# Fitting a helical minibinder to a PE domain

A long, largely hydrophobic helical surface poses an awkward chemical problem: a partner must cover its leucines, methionines and aromatic rings while accommodating the charged and polar groups among them. Here that surface belongs to a PE domain-containing protein from Pseudonocardiaceae, and the partner is a 78-residue, two-helix minibinder. All structures and outcomes below are computed predictions, and none comes from an experiment.

Target sequence: MGDQFSVQLDRLDSLAGERLPGMAGAMGEALSHLNRVIDETDGAFIAPPSGEADLFAGARTEFRVTTDYLQQVLQDNVGNLELAAKALREIASRYRQADGQG

Starting binder: DDAGDRFEEPIRRLKEELSYVFEKDFDGQRSIIRSFIRSARDRDGDPDNAERLIEAGERIMDAIEKSNKKQKKQLAEI

Backbone model:
Amino acid sequence: MGDQFSVQLDRLDSLAGERLPGMAGAMGEALSHLNRVIDETDGAFIAPPSGEADLFAGARTEFRVTTDYLQQVLQDNVGNLELAAKALREIASRYRQADGQG
Amino acid sequence: DDAGDRFEEPIRRLKEELSYVFEKDFDGQRSIIRSFIRSARDRDGDPDNAERLIEAGERIMDAIEKSNKKQKKQLAEI
């Protein structure tokens, strides 16, 4: 049962099923923390009701631009890791199907 | 064995591509966060709200730096 080809397919399965999803999970944790900071900062974005200058309009815009960019990059990286995992799973499946193990 | 070598190059290329993307993205993330913190510090306005925005930026920077370190470690172990 010590087929080196089978061992290499198991390596692809581990990469696709464990290692790449684990990296995506770690990025998801960073995204979760970013979202918490955004939620805790939302009070700074309420414009004053009446008669007051809105001293924070520029800061609100810059914070939103900054956090939108960071969210997008993290979400894209999670998606890229998941696509890579899917591709490796398909590669392993094709080789197992073609080899027949017979 | 040639069967083992069949997968070694695709895995190496994936590792290199992920490393490049993560490094480039981290540099951009760090740059935009630093720019935001500098802008919040330079504003003439309510010092309590400026301090709140600076603290938010610093918490975000810490999270991004921790994530980058973890990703580099995980990628090296592939």

Each candidate is built from the baseline, the best design so far, and compared with it. Mutated residues always belong to the binder, and the residues they contact belong to the target.

## Candidate 1

The mutations are Arg6 to Ser, Phe7 to Ile, Ile32 to Ala and Asn49 to Gln. Arg6 and Phe7 both lie against target Phe5 and Tyr95, with Phe7 also reaching Gln8, Leu9 and Leu12. Ile32 touches Thr66 and Tyr69, and Asn49 touches Phe56.

The set is predicted to be helpful and becomes the baseline. Ser6 hydrogen-bonds to Tyr95, and Ile7 fits among Gln8, Arg11, Leu12 and Tyr95. Ala32 keeps Tyr69, and Gln49 keeps Phe56. Smaller side chains may let the first helix settle better, though no single mutation can take the credit.

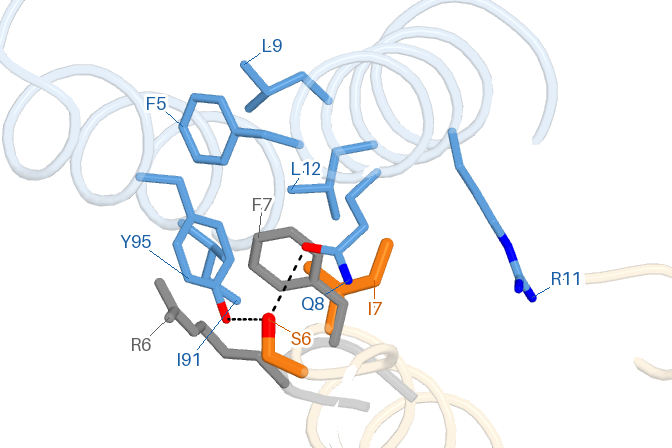
Phe7 to Ile and Arg6 to Ser near target Phe5, Leu12 and Tyr95, with old side chains gray, new ones orange and target residues blue. In every panel, a dashed line is a polar contact in that particular model; the description keeps to bonds found in a majority of the models.

## Candidate 2

Ser6, the hydrogen-bond partner of Tyr95, changes to Asp. Gln29, resting on Leu70 and Val73, changes to Arg.

The modelled interaction gets much weaker. Asp6 retains the bond, but Arg29 trades Val73 for Tyr69, and binder Ser39 loses its hydrogen bond to Glu62. A long, charged side chain may sit poorly on this nonpolar patch.

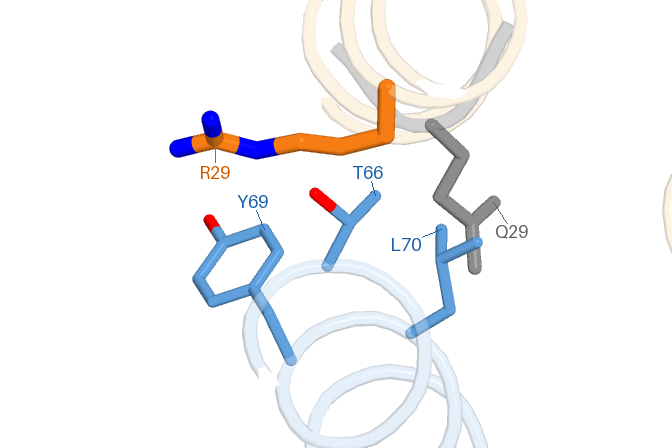
Gln29 to Arg beside target Thr66, Tyr69 and Leu70, with the old binder overlaid on the new pose.

## Candidate 3

This candidate combines Phe22 to Leu, Asp46 to Gly, Gln71 to Phe and Glu77 to Trp. Phe22 spans Met23, Met27, Asn77 and Leu81, while Asp46 grazes Phe56. Gln71 touches Met27, and Glu77 forms a salt bridge with Arg19.

Predicted binding falls sharply. Leu22 keeps only Asn77, and Trp77 lies against Arg19 without pairing its charge. Phe71 covers both methionines, but apparently cannot make up for the lost ring and salt bridge.

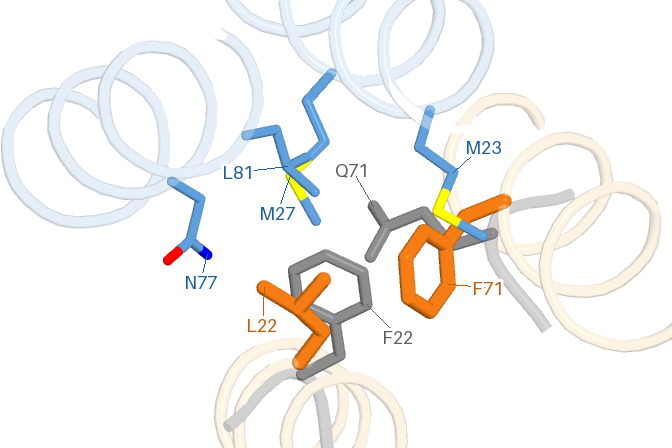
Phe22 to Leu and Gln71 to Phe among target Met23, Met27, Asn77 and Leu81.

## Candidate 4

Next come Glu8 to Tyr, Ala32 to Ser, Gly45 to Phe and Ala56 to Tyr. Glu8 pairs with Arg11, Ala32 touches Tyr69, loop residue Gly45 skims Leu55 and Phe56, and Ala56 sits against Thr41 and Phe63.

These are predicted to be very harmful, and the binder adopts a different pose. None of the new side chains makes more than a glancing contact. Perhaps the original arrangement has no room for a tyrosine where alanine sat.

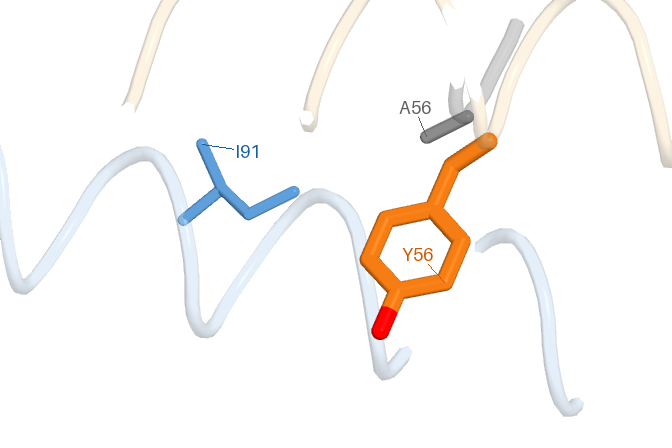
Ala56 to Tyr with target Ile91, the old binder overlaid on the new pose.

## Candidate 5

The changes are Asp5 to Ser, Leu18 to Val, Ile33 to Thr and Glu77 to Lys. Asp5 and Ile33 have no steady partners, Leu18 touches Leu81, and Glu77 pairs with Arg19.

Together they are predicted to diminish binding greatly. Lys77 puts a positive charge beside Arg19, probably turning attraction into repulsion, and the shorter Val18 loses Leu81.

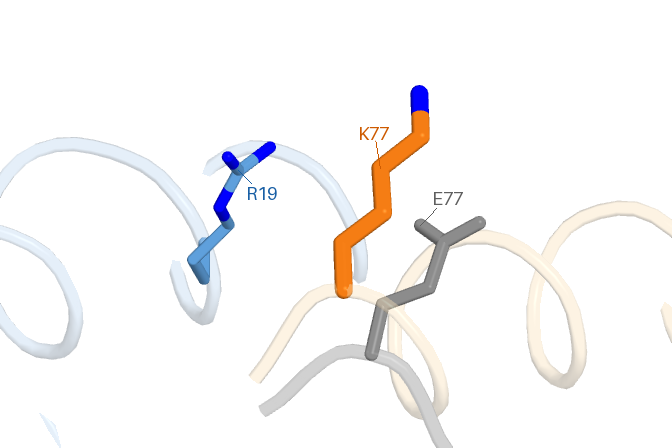
Glu77 to Lys beside target Arg19.

## Candidate 6

In the second helix, Ala63, which brushes His33, becomes Ser. Leu75, which rests on Met23, becomes Pro.

The modelled interaction is far weaker and the pose changes, leaving neither residue in steady contact. Proline lacks the backbone NH that a helix needs, so it may distort this end of the binder.

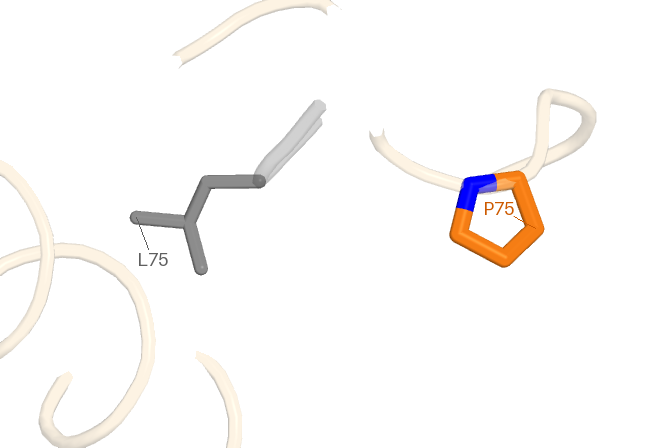
Leu75 to Pro, with the old binder overlaid on the new pose.

## Candidate 7

Leu18 and Arg43 both become Gly, alongside Lys70 to Asp and Gln74 to Tyr. Leu18 touches Leu81, and Gln74 touches Met23. Arg43 lies on Phe56 and Ala59 and pairs with Glu62, while Lys70 lies on Ala26 and pairs with Glu29.

The combination is predicted to be severely harmful, and no reliable pose emerges. Removing the basic partners of two target glutamates, along with a hydrophobic contact, is a plausible cause.

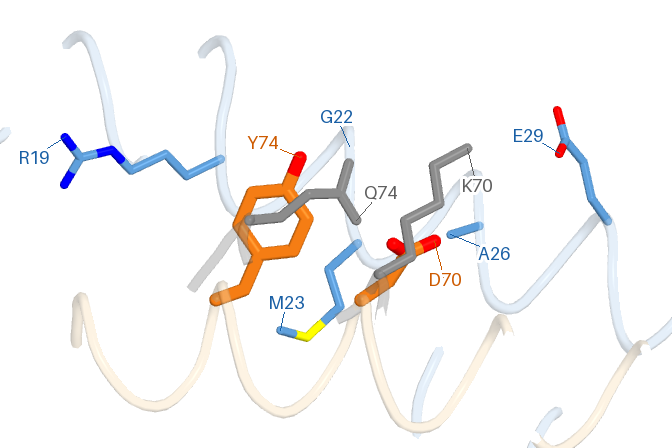
Gln74 to Tyr and Lys70 to Asp near target Arg19, Met23, Ala26 and Glu29.

## Candidate 8

Asp5, with no stable contact, changes to His, and Gln71, against Met27, changes to Tyr.

The modelled interaction gets weaker. Tyr71 reaches both Met23 and Met27, but binder Leu18 and Phe22 both lose Leu81. The added ring may crowd its neighbours out of position.

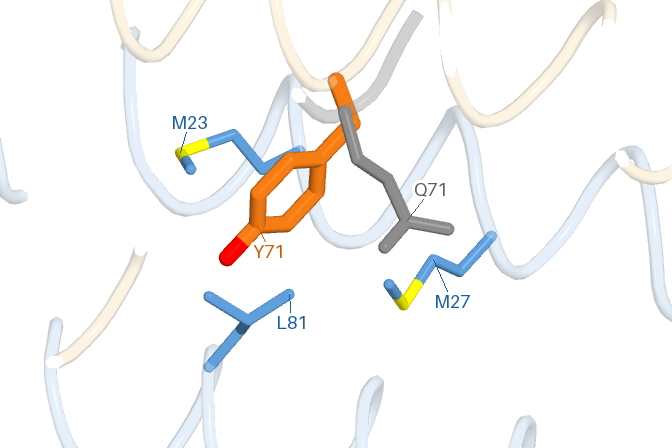
Gln71 to Tyr among target Met23, Met27 and Leu81.

## Candidate 9

Two glutamines change: Gln29 to Glu, at Leu70 and Val73, and Gln71 to Ser, at Met27.

The pair is predicted to be roughly neutral, and the baseline stays. The pose is different, however: Glu29 now touches Leu15 and forms a salt bridge with Arg19, while Ser71 grazes Tyr69, Leu70 and Val73. The tie therefore says little about either mutation in the original arrangement.

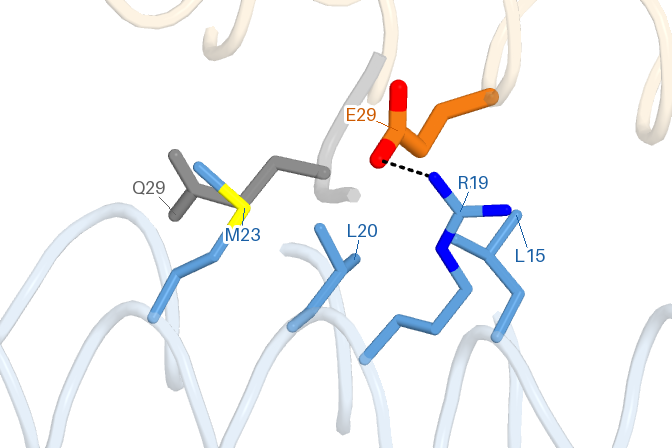
Gln29 to Glu near target Leu15, Arg19 and Met23, with the old binder overlaid on the new pose.

## Candidate 10

Arg52, touching Ala44, and Leu53, touching Phe45 and Phe56, both become Phe.

This is predicted to boost binding, and both mutations join the baseline. Phe52 covers Thr41, Ala44 and Phe45, while Phe53 reaches Phe56, Ala59, Arg60 and Phe63. The target's loop and adjoining helices are rich in aromatic rings, and two broad, nonpolar side chains probably bury that surface more fully.

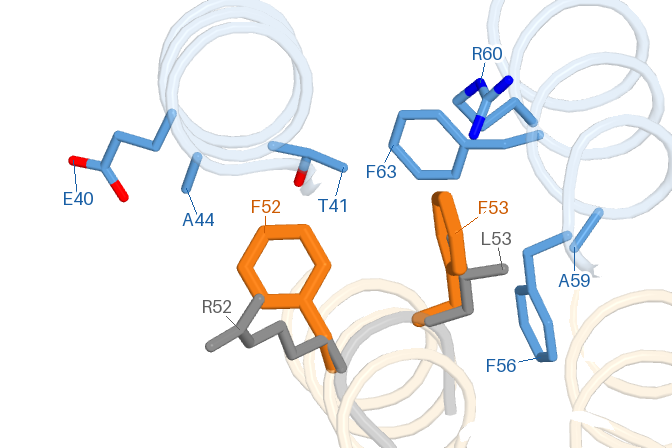
Leu53 to Phe and Arg52 to Phe against target Thr41, Ala44, Phe56 and Phe63.

## Candidate 11

The mutations are Leu14 to Ile, Asp25 to Glu, Arg59 to His and Gln71 to Asn. Leu14 touches Ala84. Asp25 lies on Val73 and hydrogen-bonds to Asn77, and Arg59 lies on Val37 and pairs with Glu40. In this baseline, Gln71 contacts Met23 and Met27 and bonds to the Met23 backbone.

Predicted binding drops steeply. Ile14 shifts to Leu88, and both hydrogen bonds and the salt bridge disappear. The substitutions look conservative, but these polar contacts probably depend on exact reach.

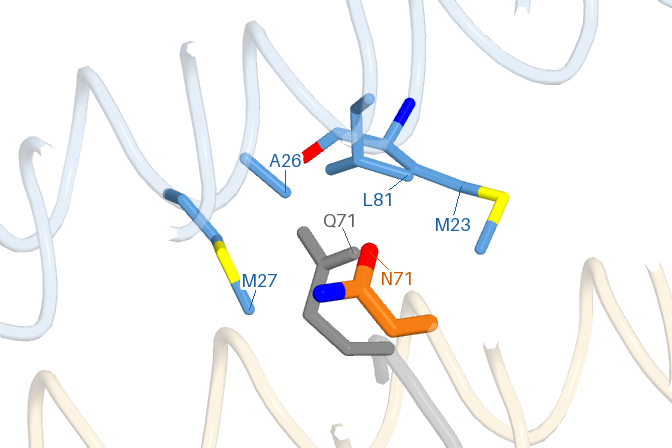
Gln71 to Asn near target Met23, Ala26 and Met27.

## Candidate 12

This set comprises Leu18 to Val, Asp44 to Ser, Asp46 to Gly and Phe53 to Pro. Leu18 lightly touches the area around Leu81, and both aspartates skim Phe56. Phe53 contacts Phe56, Ala59, Arg60 and Phe63.

The modelled interaction weakens greatly. Pro53 touches only Phe45, and the two loop positions lose steady contact. Replacing a well-packed ring with a helix breaker is the likeliest cause.

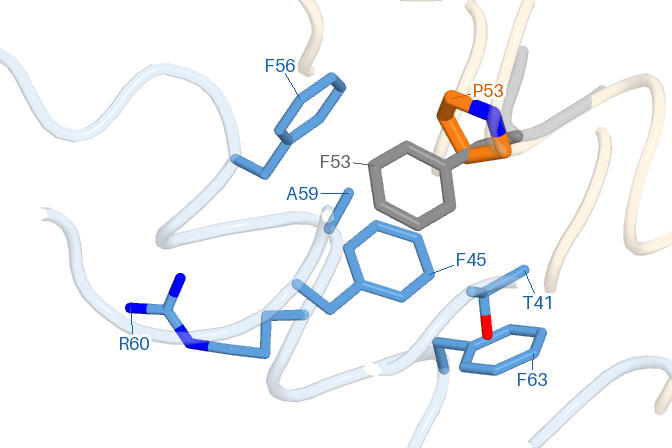
Phe53 to Pro near target Phe45, Phe56, Ala59 and Phe63.

## Candidate 13

Phe22, against Met27, Asn77 and Leu81, becomes Tyr. Arg43, which lies on Gly58 and Ala59 and pairs with Glu62, becomes Gln.

These mutations are predicted to be harmful. Tyr22 trades Asn77 for Met23, and Gln43 moves to Phe56. The lost salt bridge may be responsible, as may a hydroxyl placed in nonpolar surroundings.

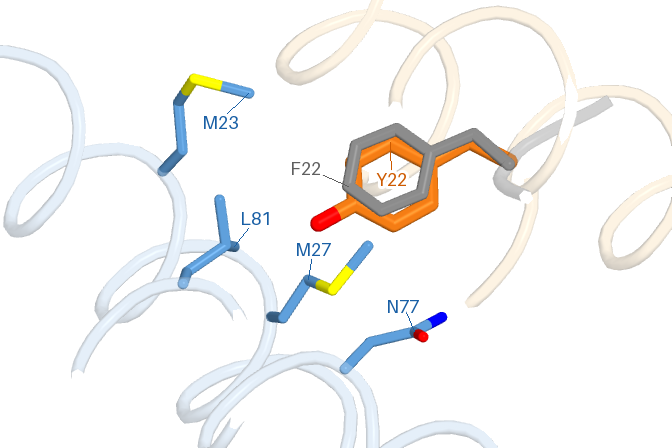
Phe22 to Tyr among target Met23, Met27, Asn77 and Leu81.

## Candidate 14

The candidate carries Ala32 to Leu, Arg43 to Ile, Ala56 to Ser and Gln71 to Met. The alanines touch Tyr69 and Phe63, respectively. Arg43 pairs with Glu62, and Gln71 bonds to the Met23 backbone.

Binding is predicted to diminish. Leu32 and Ser56 keep their partners, Ile43 lies on Leu55 and Phe56, and Met71 touches both methionines. The extra nonpolar surface seems a poor exchange for a salt bridge and a hydrogen bond.

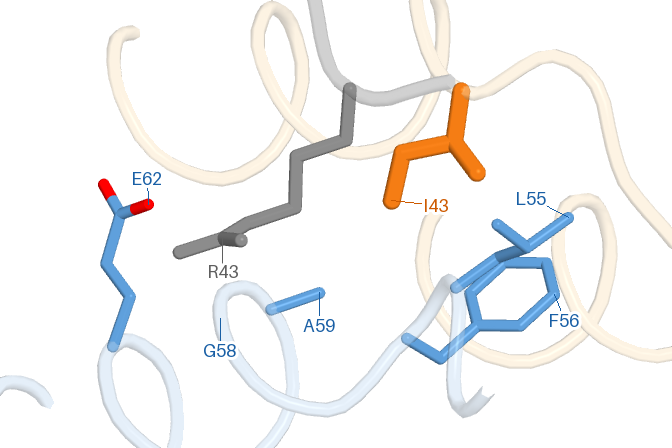
Arg43 to Ile near target Leu55, Phe56 and Glu62.

## Candidate 15

Here the mutations are Phe52 to Ser, Arg59 to Phe, Ile60 to His and Ile78 to Phe. Phe52 covers Thr41, Ala44 and Phe45, and Arg59 pairs with Glu40. Ile60 nestles among Leu34, Val37 and Phe63, while Ile78 touches Leu15 and bonds to Arg11 through its backbone.

The predicted harm is large, and the binder has no dependable placement. Polar groups at two hydrophobic positions, plus the loss of a charge pair, could explain it.

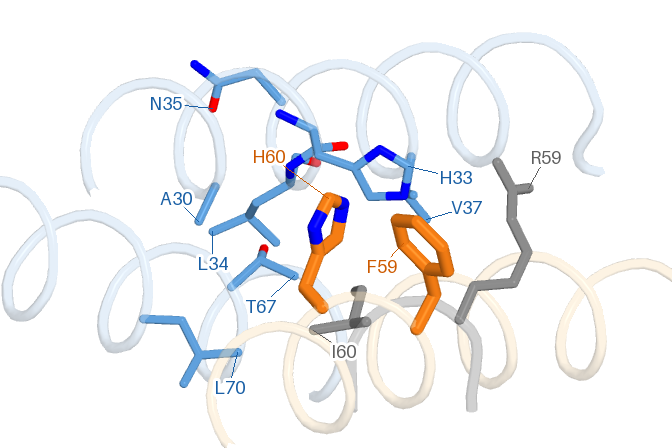
Ile60 to His and Arg59 to Phe near target His33, Leu34 and Val37, with the candidate overlaid on the earlier pose.

## Candidate 16

The changes are Leu14 to Glu, Ile33 to Met, Asp46 to Ser and Ile64 to Leu. Leu14 touches Ala84, both isoleucines touch Leu70, and Asp46 grazes Phe56.

The modelled interaction gets stronger, and all four are kept. Glu14 lies along Ala84 and Leu88, presumably using its methylene groups, and Leu64 reaches Leu74 as well as Leu70. Met33 and Ser46 make only faint contact. Broader packing may account for the gain, but the contacts single out no one mutation.

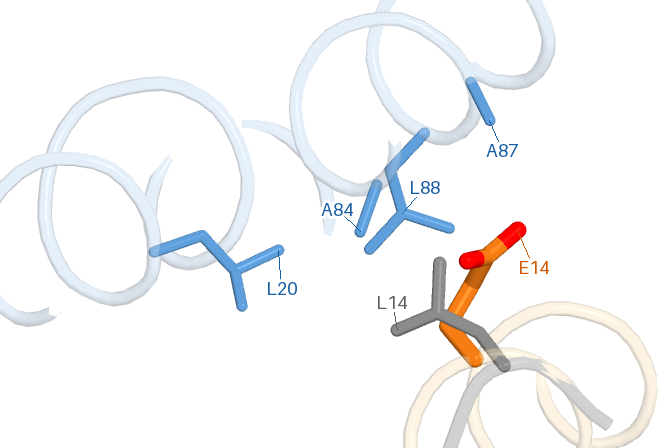
Leu14 to Glu near target Leu20, Ala84 and Leu88.

## The resulting design

Candidate 16 is the best overall and carries the mutations of candidates 1, 10 and 16. It is predicted to bind far better than the starting design, with a confidently modelled interface.

Final binder: DDAGDSIEEPIRREKEELSYVFEKDFDGQRSAMRSFIRSARDRDGSPDQAEFFIEAGERIMDALEKSNKKQKKQLAEI

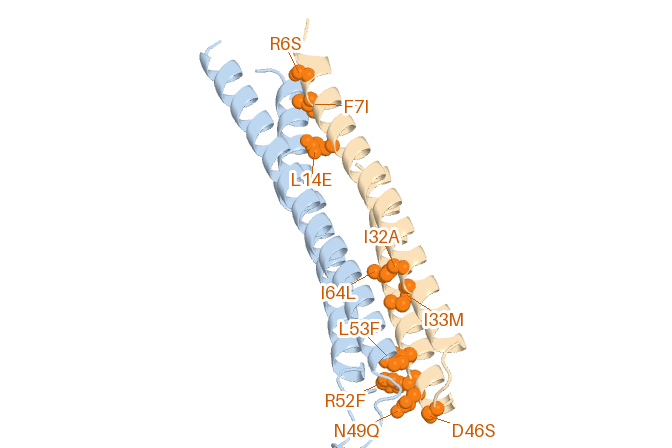
The final complex, with the target pale blue, the binder pale orange and side chains that differ from the start as orange spheres.

## What this target wants

The predictions favor a hydrophobic strip shaped to each part of the site, although every candidate changes several residues, so individual preferences remain inferences. Aromatic rings suit binder positions 52 and 53, against the target's Phe45 and Phe63 region, and position 22, against Met27 and Leu81. Aliphatic side chains suit binder positions 7, 18, 60, 64 and 75, with alanine at 32 and 56.

Polar partners need the right charge and length. The favored pairs, binder first, are Arg43 with Glu62, Arg59 with Glu40, Glu77 with Arg19, Ser6 with Tyr95, Asp25 with Asn77, and Gln71 with the Met23 backbone.

The predictions argue against proline in the helices, a positive charge facing target Arg19, extra bulk at binder positions 56 and 71, and giving up a salt bridge or hydrogen bond merely for more nonpolar contact.